Side-chain replacements in a nanobody against a cupin domain

The surface that the binder covered, on a cupin type-2 domain-containing protein, was a patch of β-strands and loops that included the end of the chain and mixed aromatic, aliphatic and charged side chains. The binder was a nanobody of 118 residues. Nothing here was measured: every structure and every effect on binding is a prediction.

Target sequence: MQPTLVPLKVEKDWGHEIWLANNEEENYCGKILCIEQGHSSSMHFHAEKHETFYILEGELRIEMIDTETTEKSWQHLHEGETFVIERFVPHQLSPAGESPVKFIEISTFHRDEDSFRVWR

Starting nanobody: QVQLVESGGGLVQPGGSLRLSCVDSRSTIDDYAMNWYRQAPGKERELVAALDVDGRTFYADSVKGRFTISRDNAKNTVYLQMRDLKPEDTAVYYCNLLDKDLFGFRPWGQGTQVTVSS

A model of the two together, with the target as the first chain:
């Protein structure tokens, strides 16, 4: 009989993450992220992780750096919308509205060594 | 004034080695991930190696195990040490970074040509 599990809560300067699962062998990861108003994540990309966001509360702004000369450099997601972040696409996340944003990250396995910060 | 200058290319036989250099005139390399790209004729520019702000490295599968990126902060220089060179490595090599103020790449330099030919 498997016991019930308590998710890992990770505090950040910008808010927090709740790690629901991070299974290397089965290659999946699920997190809930909350970013407080006036804060943002780092600008980073992943070489291995492939991820999709789903907005639970508030609105998410995604700044992306176009290294392949697309005309679009950001996205604004509302509750109930999803968006895929492709590998090697630098992105930075922040609330788009006046309230904190809470969203789900669905991804392949997460390793911290697979997060490449592009600037300090 | 915010130029990265590449050097160290040349003509080399298969199996040979070269070390490319990238000099930052502004002495700001500590604040940025530094990247090496290459572009062969008729192909898209591709990321070859990266060294992030925390010292993590990335290598394209085609060069993994043969190329090593490093930096010397005292000399404001980033290196790409290339070993076991193959004809497929023939390209113009560029260094660049994603600049926070520009929200994008700095202006590309002229690059340095690497030619691997028997």
């Amino acid at each position: 009989m498997q016991p019930t599990l308590v998710p890992l809560k990770v505090e950040k300067d910008w808010g927090h993450e709740i790690w629901l699962a991070n299974n290397e062998e089965e290659n999946y990861c699920g997190k809930i992220l909350c970013i407080e108003q006036g804060h943002s994540s780092s600008m980073h990309f992943h070489a291995e992780k492939h991820e999709t966001f789903y907005i639970l509360e508030g609105e998410l702004r995604i700044e992306m750096i176009d290294t392949e000369t697309t005309e679009k450099s950001w996205q604004h997601l509302h509750e109930g919308e999803t968006f895929v972040i492709e590998r090697f696409v630098p992105h930075q996340l922040s609330p788009a509205g006046e309230s904190p944003v809470k969203f789900i990250e669905i991804s392949t396995f997460h390793r911290d060594e697979d997060s490449f910060r592009v600037w300090r | 004034q915010v130029q990265l200058v590449e050097s160290g290319g040349g003509l080399v036989q298969p199996g040979g080695s070269l070390r490319l250099s990238c000099v930052d005139s502004r002495s700001t390399i500590d604040d940025y991930a530094m990247n090496w790209y290459r572009q062969a004729p008729g192909k898209e520019r591709e990321l070859v190696a990266a060294l992030d702000v925390d010292g993590r490295t990335f290598y394209a599968d085609s060069v993994k195990g043969r190329f090593t990126i490093s930096r010397d902060n005292a000399k404001n220089t980033v290196y790409l040490q290339m070993r076991d060179l193959k004809p497929e490595d023939t390209a113009v090599y560029y260094c660049n970074l994603l600049d926070k103020d520009l929200f994008g790449f700095r202006p590309w330099g002229q690059g340095t040509q690497v030619t691997v030919s028997s």

Numbering runs sequentially along each chain and follows no antibody scheme. Every design was made from the current lead, the best nanobody up to that point, and compared with it.

Design 1. T57V/G104L changed a CDR2 residue that grazed target F116 and a CDR3 glycine that grazed target I65. Against the starting nanobody, the variant lost heavily on predicted affinity. No reliable binding arrangement emerged. Leucine may have crowded the site or restricted the loop, but the two replacements could not be judged separately.

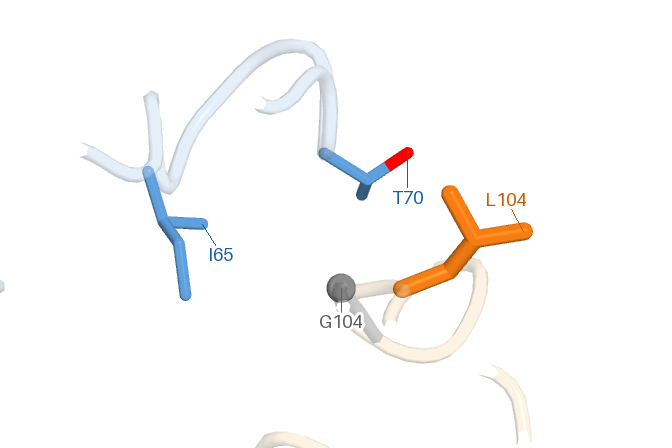
G104L beside target I65 and T70, with the old side chain gray, the new one orange and target residues blue. Dashes in these pictures mark polar contacts in a single prediction; a bond that most other predictions lack is treated as absent in the text.

Design 2. F58Y added a hydroxyl to a CDR2 ring that rested on target A47, F88 and F116. With it, binding was predicted to go up, and this became the current lead. Tyrosine kept the same partners, preserving the fit of a flat ring against hydrophobic groups. The contacts did not explain the gain.

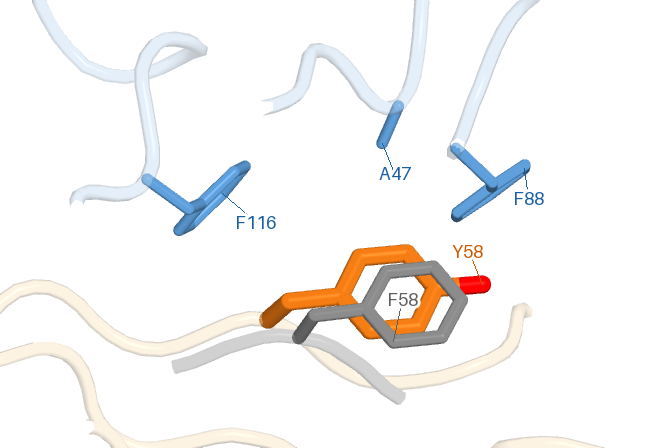
F58Y with target A47, F88 and F116.

Design 3. K100P replaced a CDR3 lysine that lay against target W119 and hydrogen-bonded to the backbone of target R120. Modelled binding was greatly reduced. The variant could not be placed on the target with confidence. Proline lacks lysine's reach and amino group and constrains the backbone, any of which may have mattered.

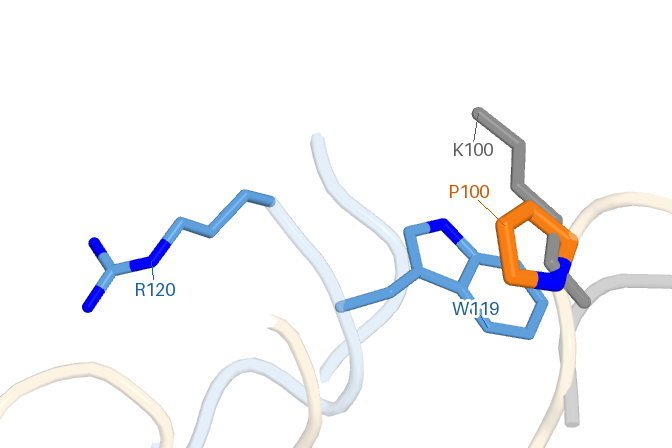
K100P with target W119 and R120.

Design 4. V53W/F103V altered both CDR2 and CDR3. V53 had contacted target R117, W119 and R120, while F103 had spread across target M43, E63, I65, K72 and W119. The pair left the predicted hold far looser than the current lead's. No dependable complex was obtained. Tryptophan may have been too large, or valine may have covered too little.

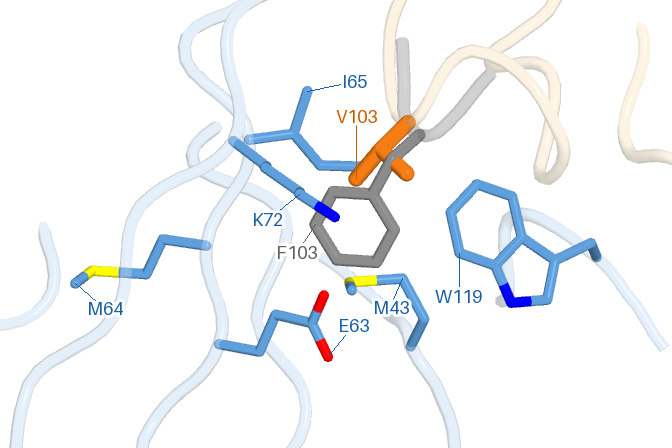
F103V with target M43, E63, I65, K72 and W119.

Design 5. A33D/K100R changed the lysine next to target W119 and R120, along with a CDR1 alanine that touched target V118 and shared a backbone hydrogen bond with it. Against the current lead, the variant lost badly on computed affinity. Its position on the target was uncertain. Burying a carboxylate beside valine would be costly, though the arginine may also have contributed.

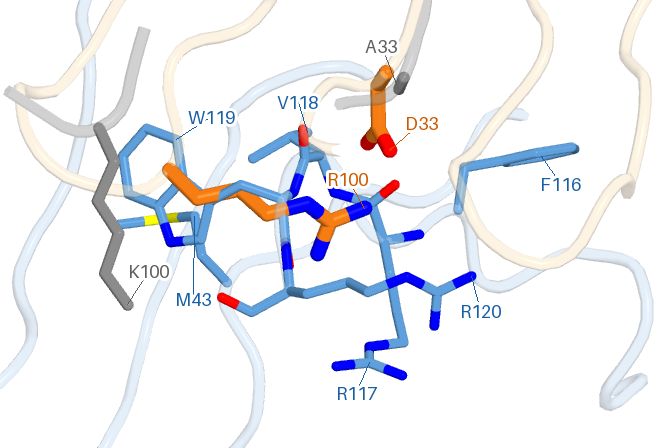
A33D/K100R laid onto the earlier design's pose, near target V118, W119 and R120.

Design 6. K100G removed the side chain that reached target W119 and R120. Binding was expected to go down sharply. Glycine only brushed target K72 and W119, and binder D30 and D31 lost their hydrogen bonds to target R120. New framework contacts with target E68 did not compensate. The lysine may have helped to seat the binder, or glycine may have made CDR3 too flexible.

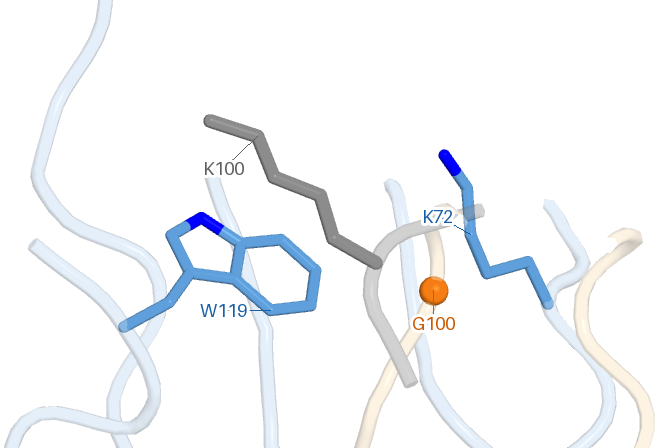
K100G near target K72 and W119, with the old binder laid onto the new pose.

Design 7. F103D put an acid in place of the ring covering target M43, E63, I65, K72 and W119. Predicted binding was reduced. Aspartate formed a salt bridge with target K72 but gave up the other partners. In this nanobody, the ion pair apparently did not repay the lost packing.

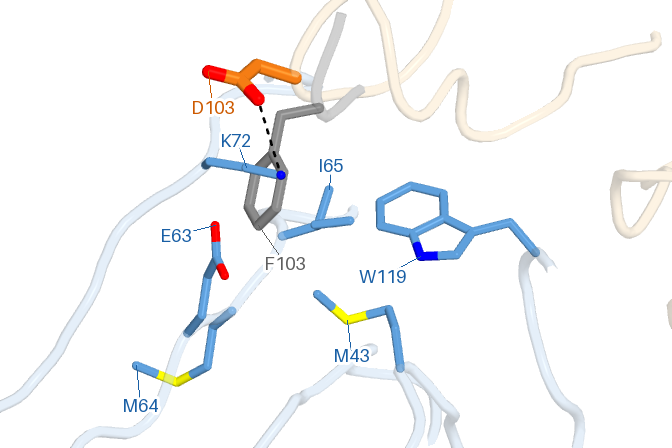
F103D with target M43, E63, I65, K72 and W119.

Design 8. A33L enlarged the CDR1 residue that met target V118. It left the modelled hold tighter, and the variant, which retained F58Y, became the current lead. Leucine kept the backbone bond and the V118 contact while reaching target F45, F116 and R117, probably filling hydrophobic space that alanine had left open. Elsewhere, binder R45 and W108 engaged target E68, and binder E44 no longer sat near that like charge.

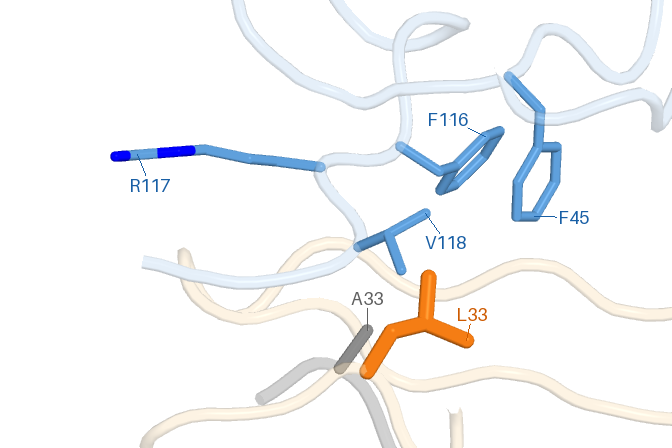
A33L with target F45, F116, R117 and V118.

Design 9. K100P was tried in the new lead, where the lysine still rested on target W119. The variant lost on predicted affinity. This time proline could be placed against W119, but binder Y32 lost its contact with that ring and binder W108 lost a hydrogen bond to target E68. The stiffer loop may have displaced other parts of the interface.

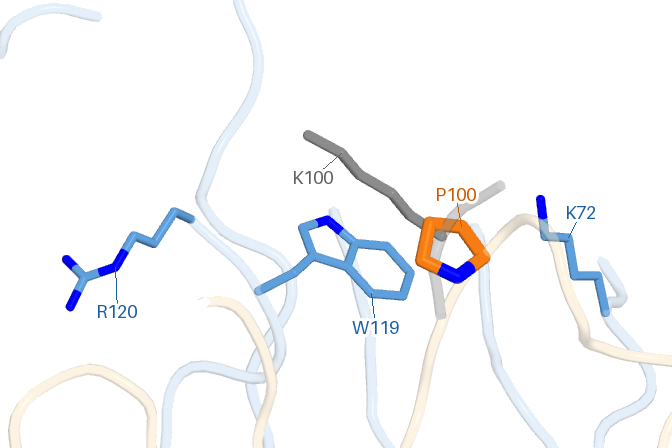
K100P with target K72, W119 and R120.

Design 10. D52I replaced a CDR2 aspartate that leaned on target F116 and hydrogen-bonded to the backbone of target R117. With isoleucine there, computed binding went down steeply. No credible arrangement was found. A hydrocarbon side chain cannot accept a hydrogen bond, so an important polar anchor had probably been removed.

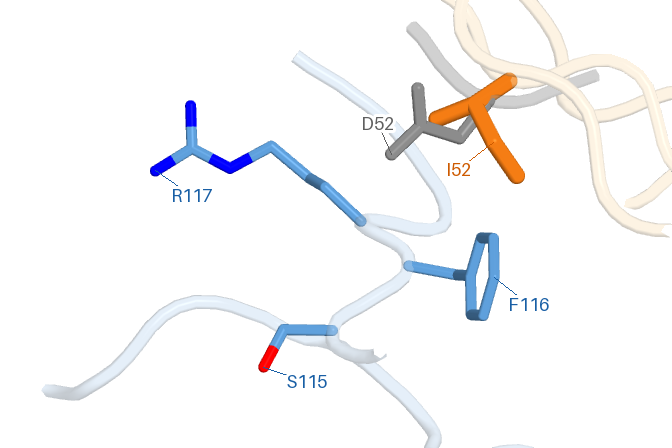
D52I with target S115, F116 and R117.

Design 11. L33R introduced a charge where leucine nestled among target F45, F116, R117 and V118. Binding, as modelled, was much reduced. Arginine kept F45, V118 and the backbone bond but lost F116 and R117, and binder D52 also came away from target F116. A long, positive side chain seemed ill suited to a largely hydrophobic site bordered by another arginine.

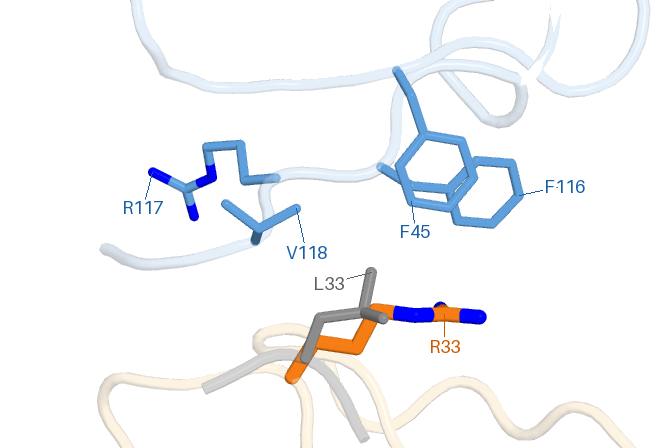
L33R with target F45, F116, R117 and V118.

Design 12. L33F offered the same cluster of target residues an aromatic ring in place of leucine. It left the predicted hold much looser. Phenylalanine touched only target F45 and V118 and lost the backbone bond, while binder D30, D31 and Y32 lost their contacts with the target's chain end. Hydrophobicity alone seemed insufficient, and the rigid ring probably pushed CDR1 out of place.

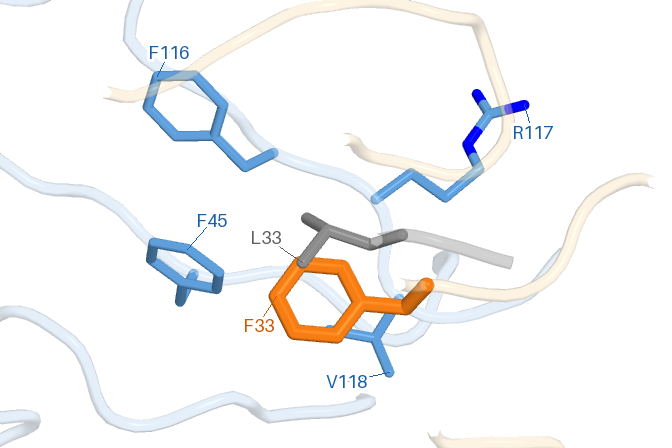
L33F with target F45, F116, R117 and V118.

Design 13. D99G/K100P changed adjacent CDR3 residues, an aspartate that skimmed target W119 and the lysine that rested on it. Against the current lead, the pair lost on expected affinity. Proline met W119 and glycine made only glancing contacts, while binder Y32 again left that ring. K100P had been unfavorable alone, so the result said little about D99G.

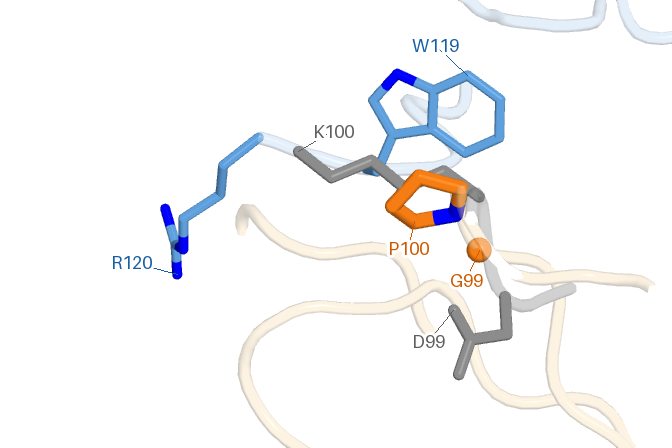
D99G/K100P with target W119 and R120.

Design 14. N96H/K100I replaced a CDR3 asparagine with no lasting target contact and the lysine on target W119. Binding was predicted to go down a long way. Histidine grazed target T67 and T70, and isoleucine lay against target K72 and W119, but binder F103 lost its packing on target I65, K72 and W119. Either replacement could have reshaped the loop.

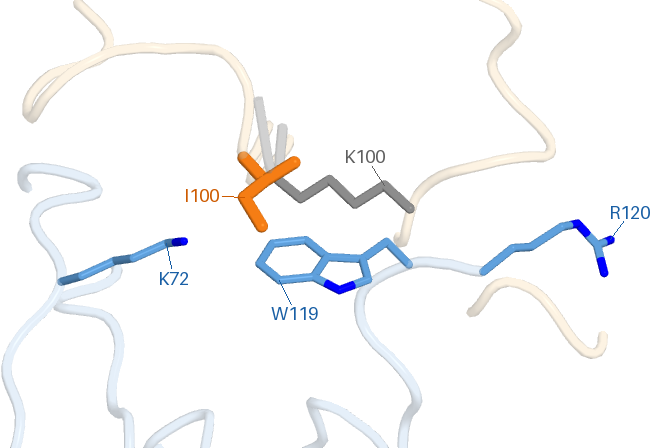
K100I with target K72, W119 and R120.

Design 15. D99V put a branched hydrocarbon where aspartate lightly touched target W119. Computed binding was reduced. Valine gained little contact of its own, and binder F103 again lost target I65, K72 and W119. Although binder K100 and L102 gained contacts with target K72 and T70, respectively, the rearranged loop apparently fitted less well.

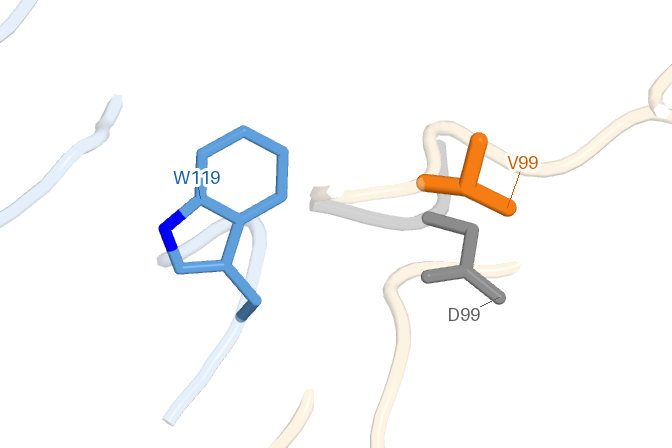
D99V with target W119.

Design 16. Y32S/R106K replaced a CDR1 tyrosine lying on target W119 and a CDR3 arginine with no persistent partner. Together they left the modelled hold far looser. Serine merely brushed target V118, and lysine target T70. Binder D30 and D31 lost their bonds to target R120, and binder L33 lost target F116. This suggested an unsettled CDR1, though neither replacement was tested alone.

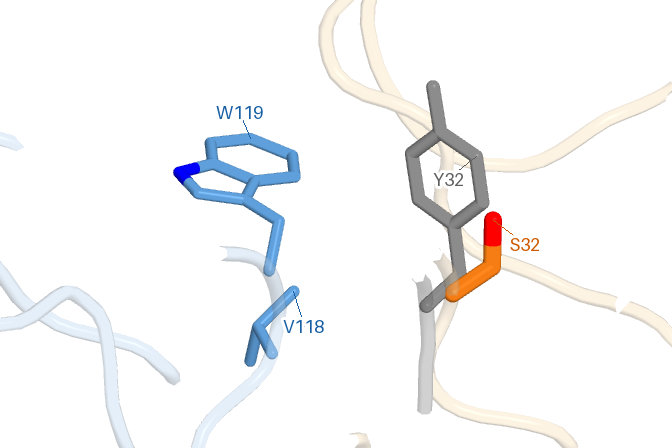
Y32S with target V118 and W119.

Design 17. D99G/F103D changed the aspartate at the edge of target W119 and the ring on target I65, K72 and W119. The variant won on predicted affinity and became the current lead. D103 formed a salt bridge with target K72, while G99 made only light contacts. Binder V53 gained a backbone bond to target R117 and binder D54 a salt bridge with target R120, as binder D30, D31 and Y32 lost their contacts. F103D had been unfavorable in design 7, so glycine's flexibility or the intervening A33L may have made the ion pair worthwhile. Neither new replacement could be credited alone.

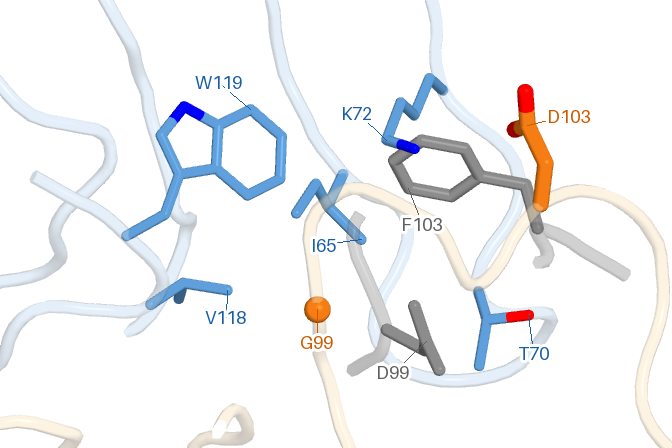
D99G/F103D with target I65, T70, K72, V118 and W119.

Design 18. V53Y enlarged a valine that now sat against target R117 and V118 and shared a backbone bond with R117. With tyrosine, expected binding went down markedly. The ring reached target W119 and R120, but the bond to R117 disappeared, and binder L33 and D52 both lost target F116. Its bulk probably pried these neighbors away, a reading consistent with the design containing V53W.

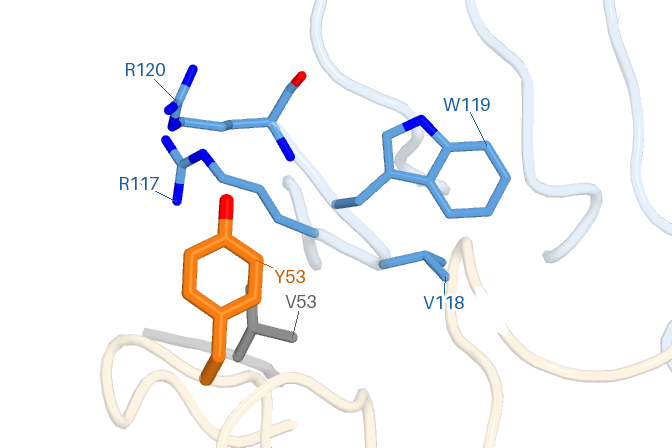
V53Y with target R117, V118, W119 and R120.

Design 19. K100L replaced the lysine, which here lay on target W119 and hydrogen-bonded through its backbone to target K72. Predicted binding was reduced. Leucine found no stable partner, and binder G104 and F105 lost target T70 and T69, respectively, although binder Y32 regained target W119. Lysine's long chain and polar tip may have positioned CDR3 better.

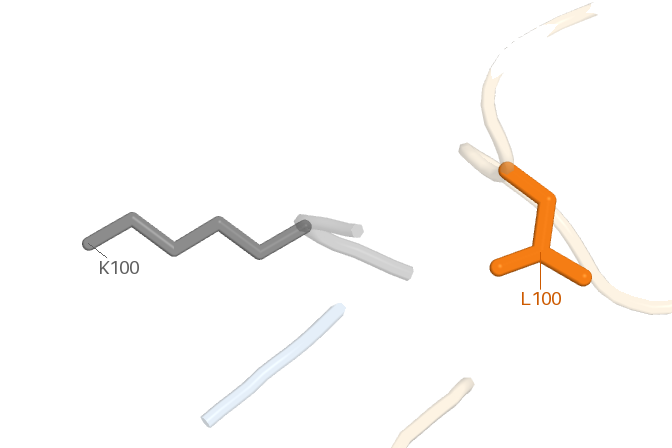
K100L, with the old binder laid onto the new pose and no target residue close enough to be drawn.

The best nanobody overall was design 17, carrying A33L/F58Y/D99G/F103D. It was predicted to bind far better than the starting nanobody, with a confidently modelled interface.

Final nanobody: QVQLVESGGGLVQPGGSLRLSCVDSRSTIDDYLMNWYRQAPGKERELVAALDVDGRTYYADSVKGRFTISRDNAKNTVYLQMRDLKPEDTAVYYCNLLGKDLDGFRPWGQGTQVTVSS

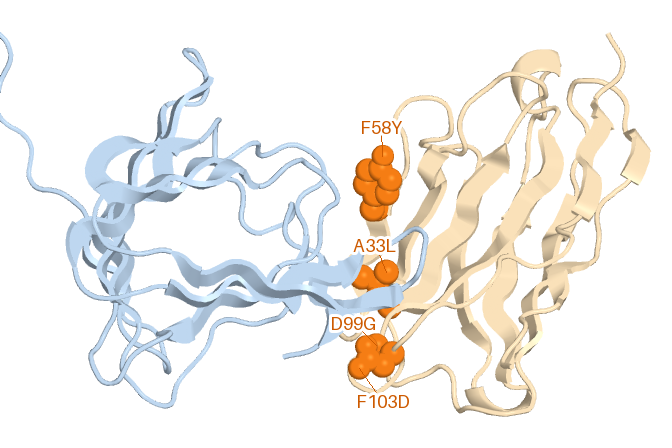
The whole final complex, with the target pale blue, the binder pale orange and side chains that differ from the start as orange spheres.

The predictions favored a binder centered on the target strand from F116 to W119 and its neighbors F45 and F88. Binder position 33 did best with a medium-sized aliphatic side chain, leucine, against target F45, F116 and V118. Position 58 favored tyrosine over phenylalanine against target A47, F88 and F116. Position 52 suited a small hydrogen-bond acceptor facing the target backbone, position 53 a compact valine, and position 100 a lysine beside target W119.

Polar contacts surrounded this center. Binder D54 paired with target R117 and R120, binder R56 bonded to the backbone of target D112 and S115, and binder R45 and W108 held target E68, though none of these binder positions was varied. Aspartate at binder position 103, facing target K72, was favored only in the company of G99 and L33.

The predictions argued against charge or an aromatic ring at binder position 33, large rings at 53, isoleucine at 52, valine at 99, and trading away K100. They also argued against added contacts that came at the expense of existing packing on target F116.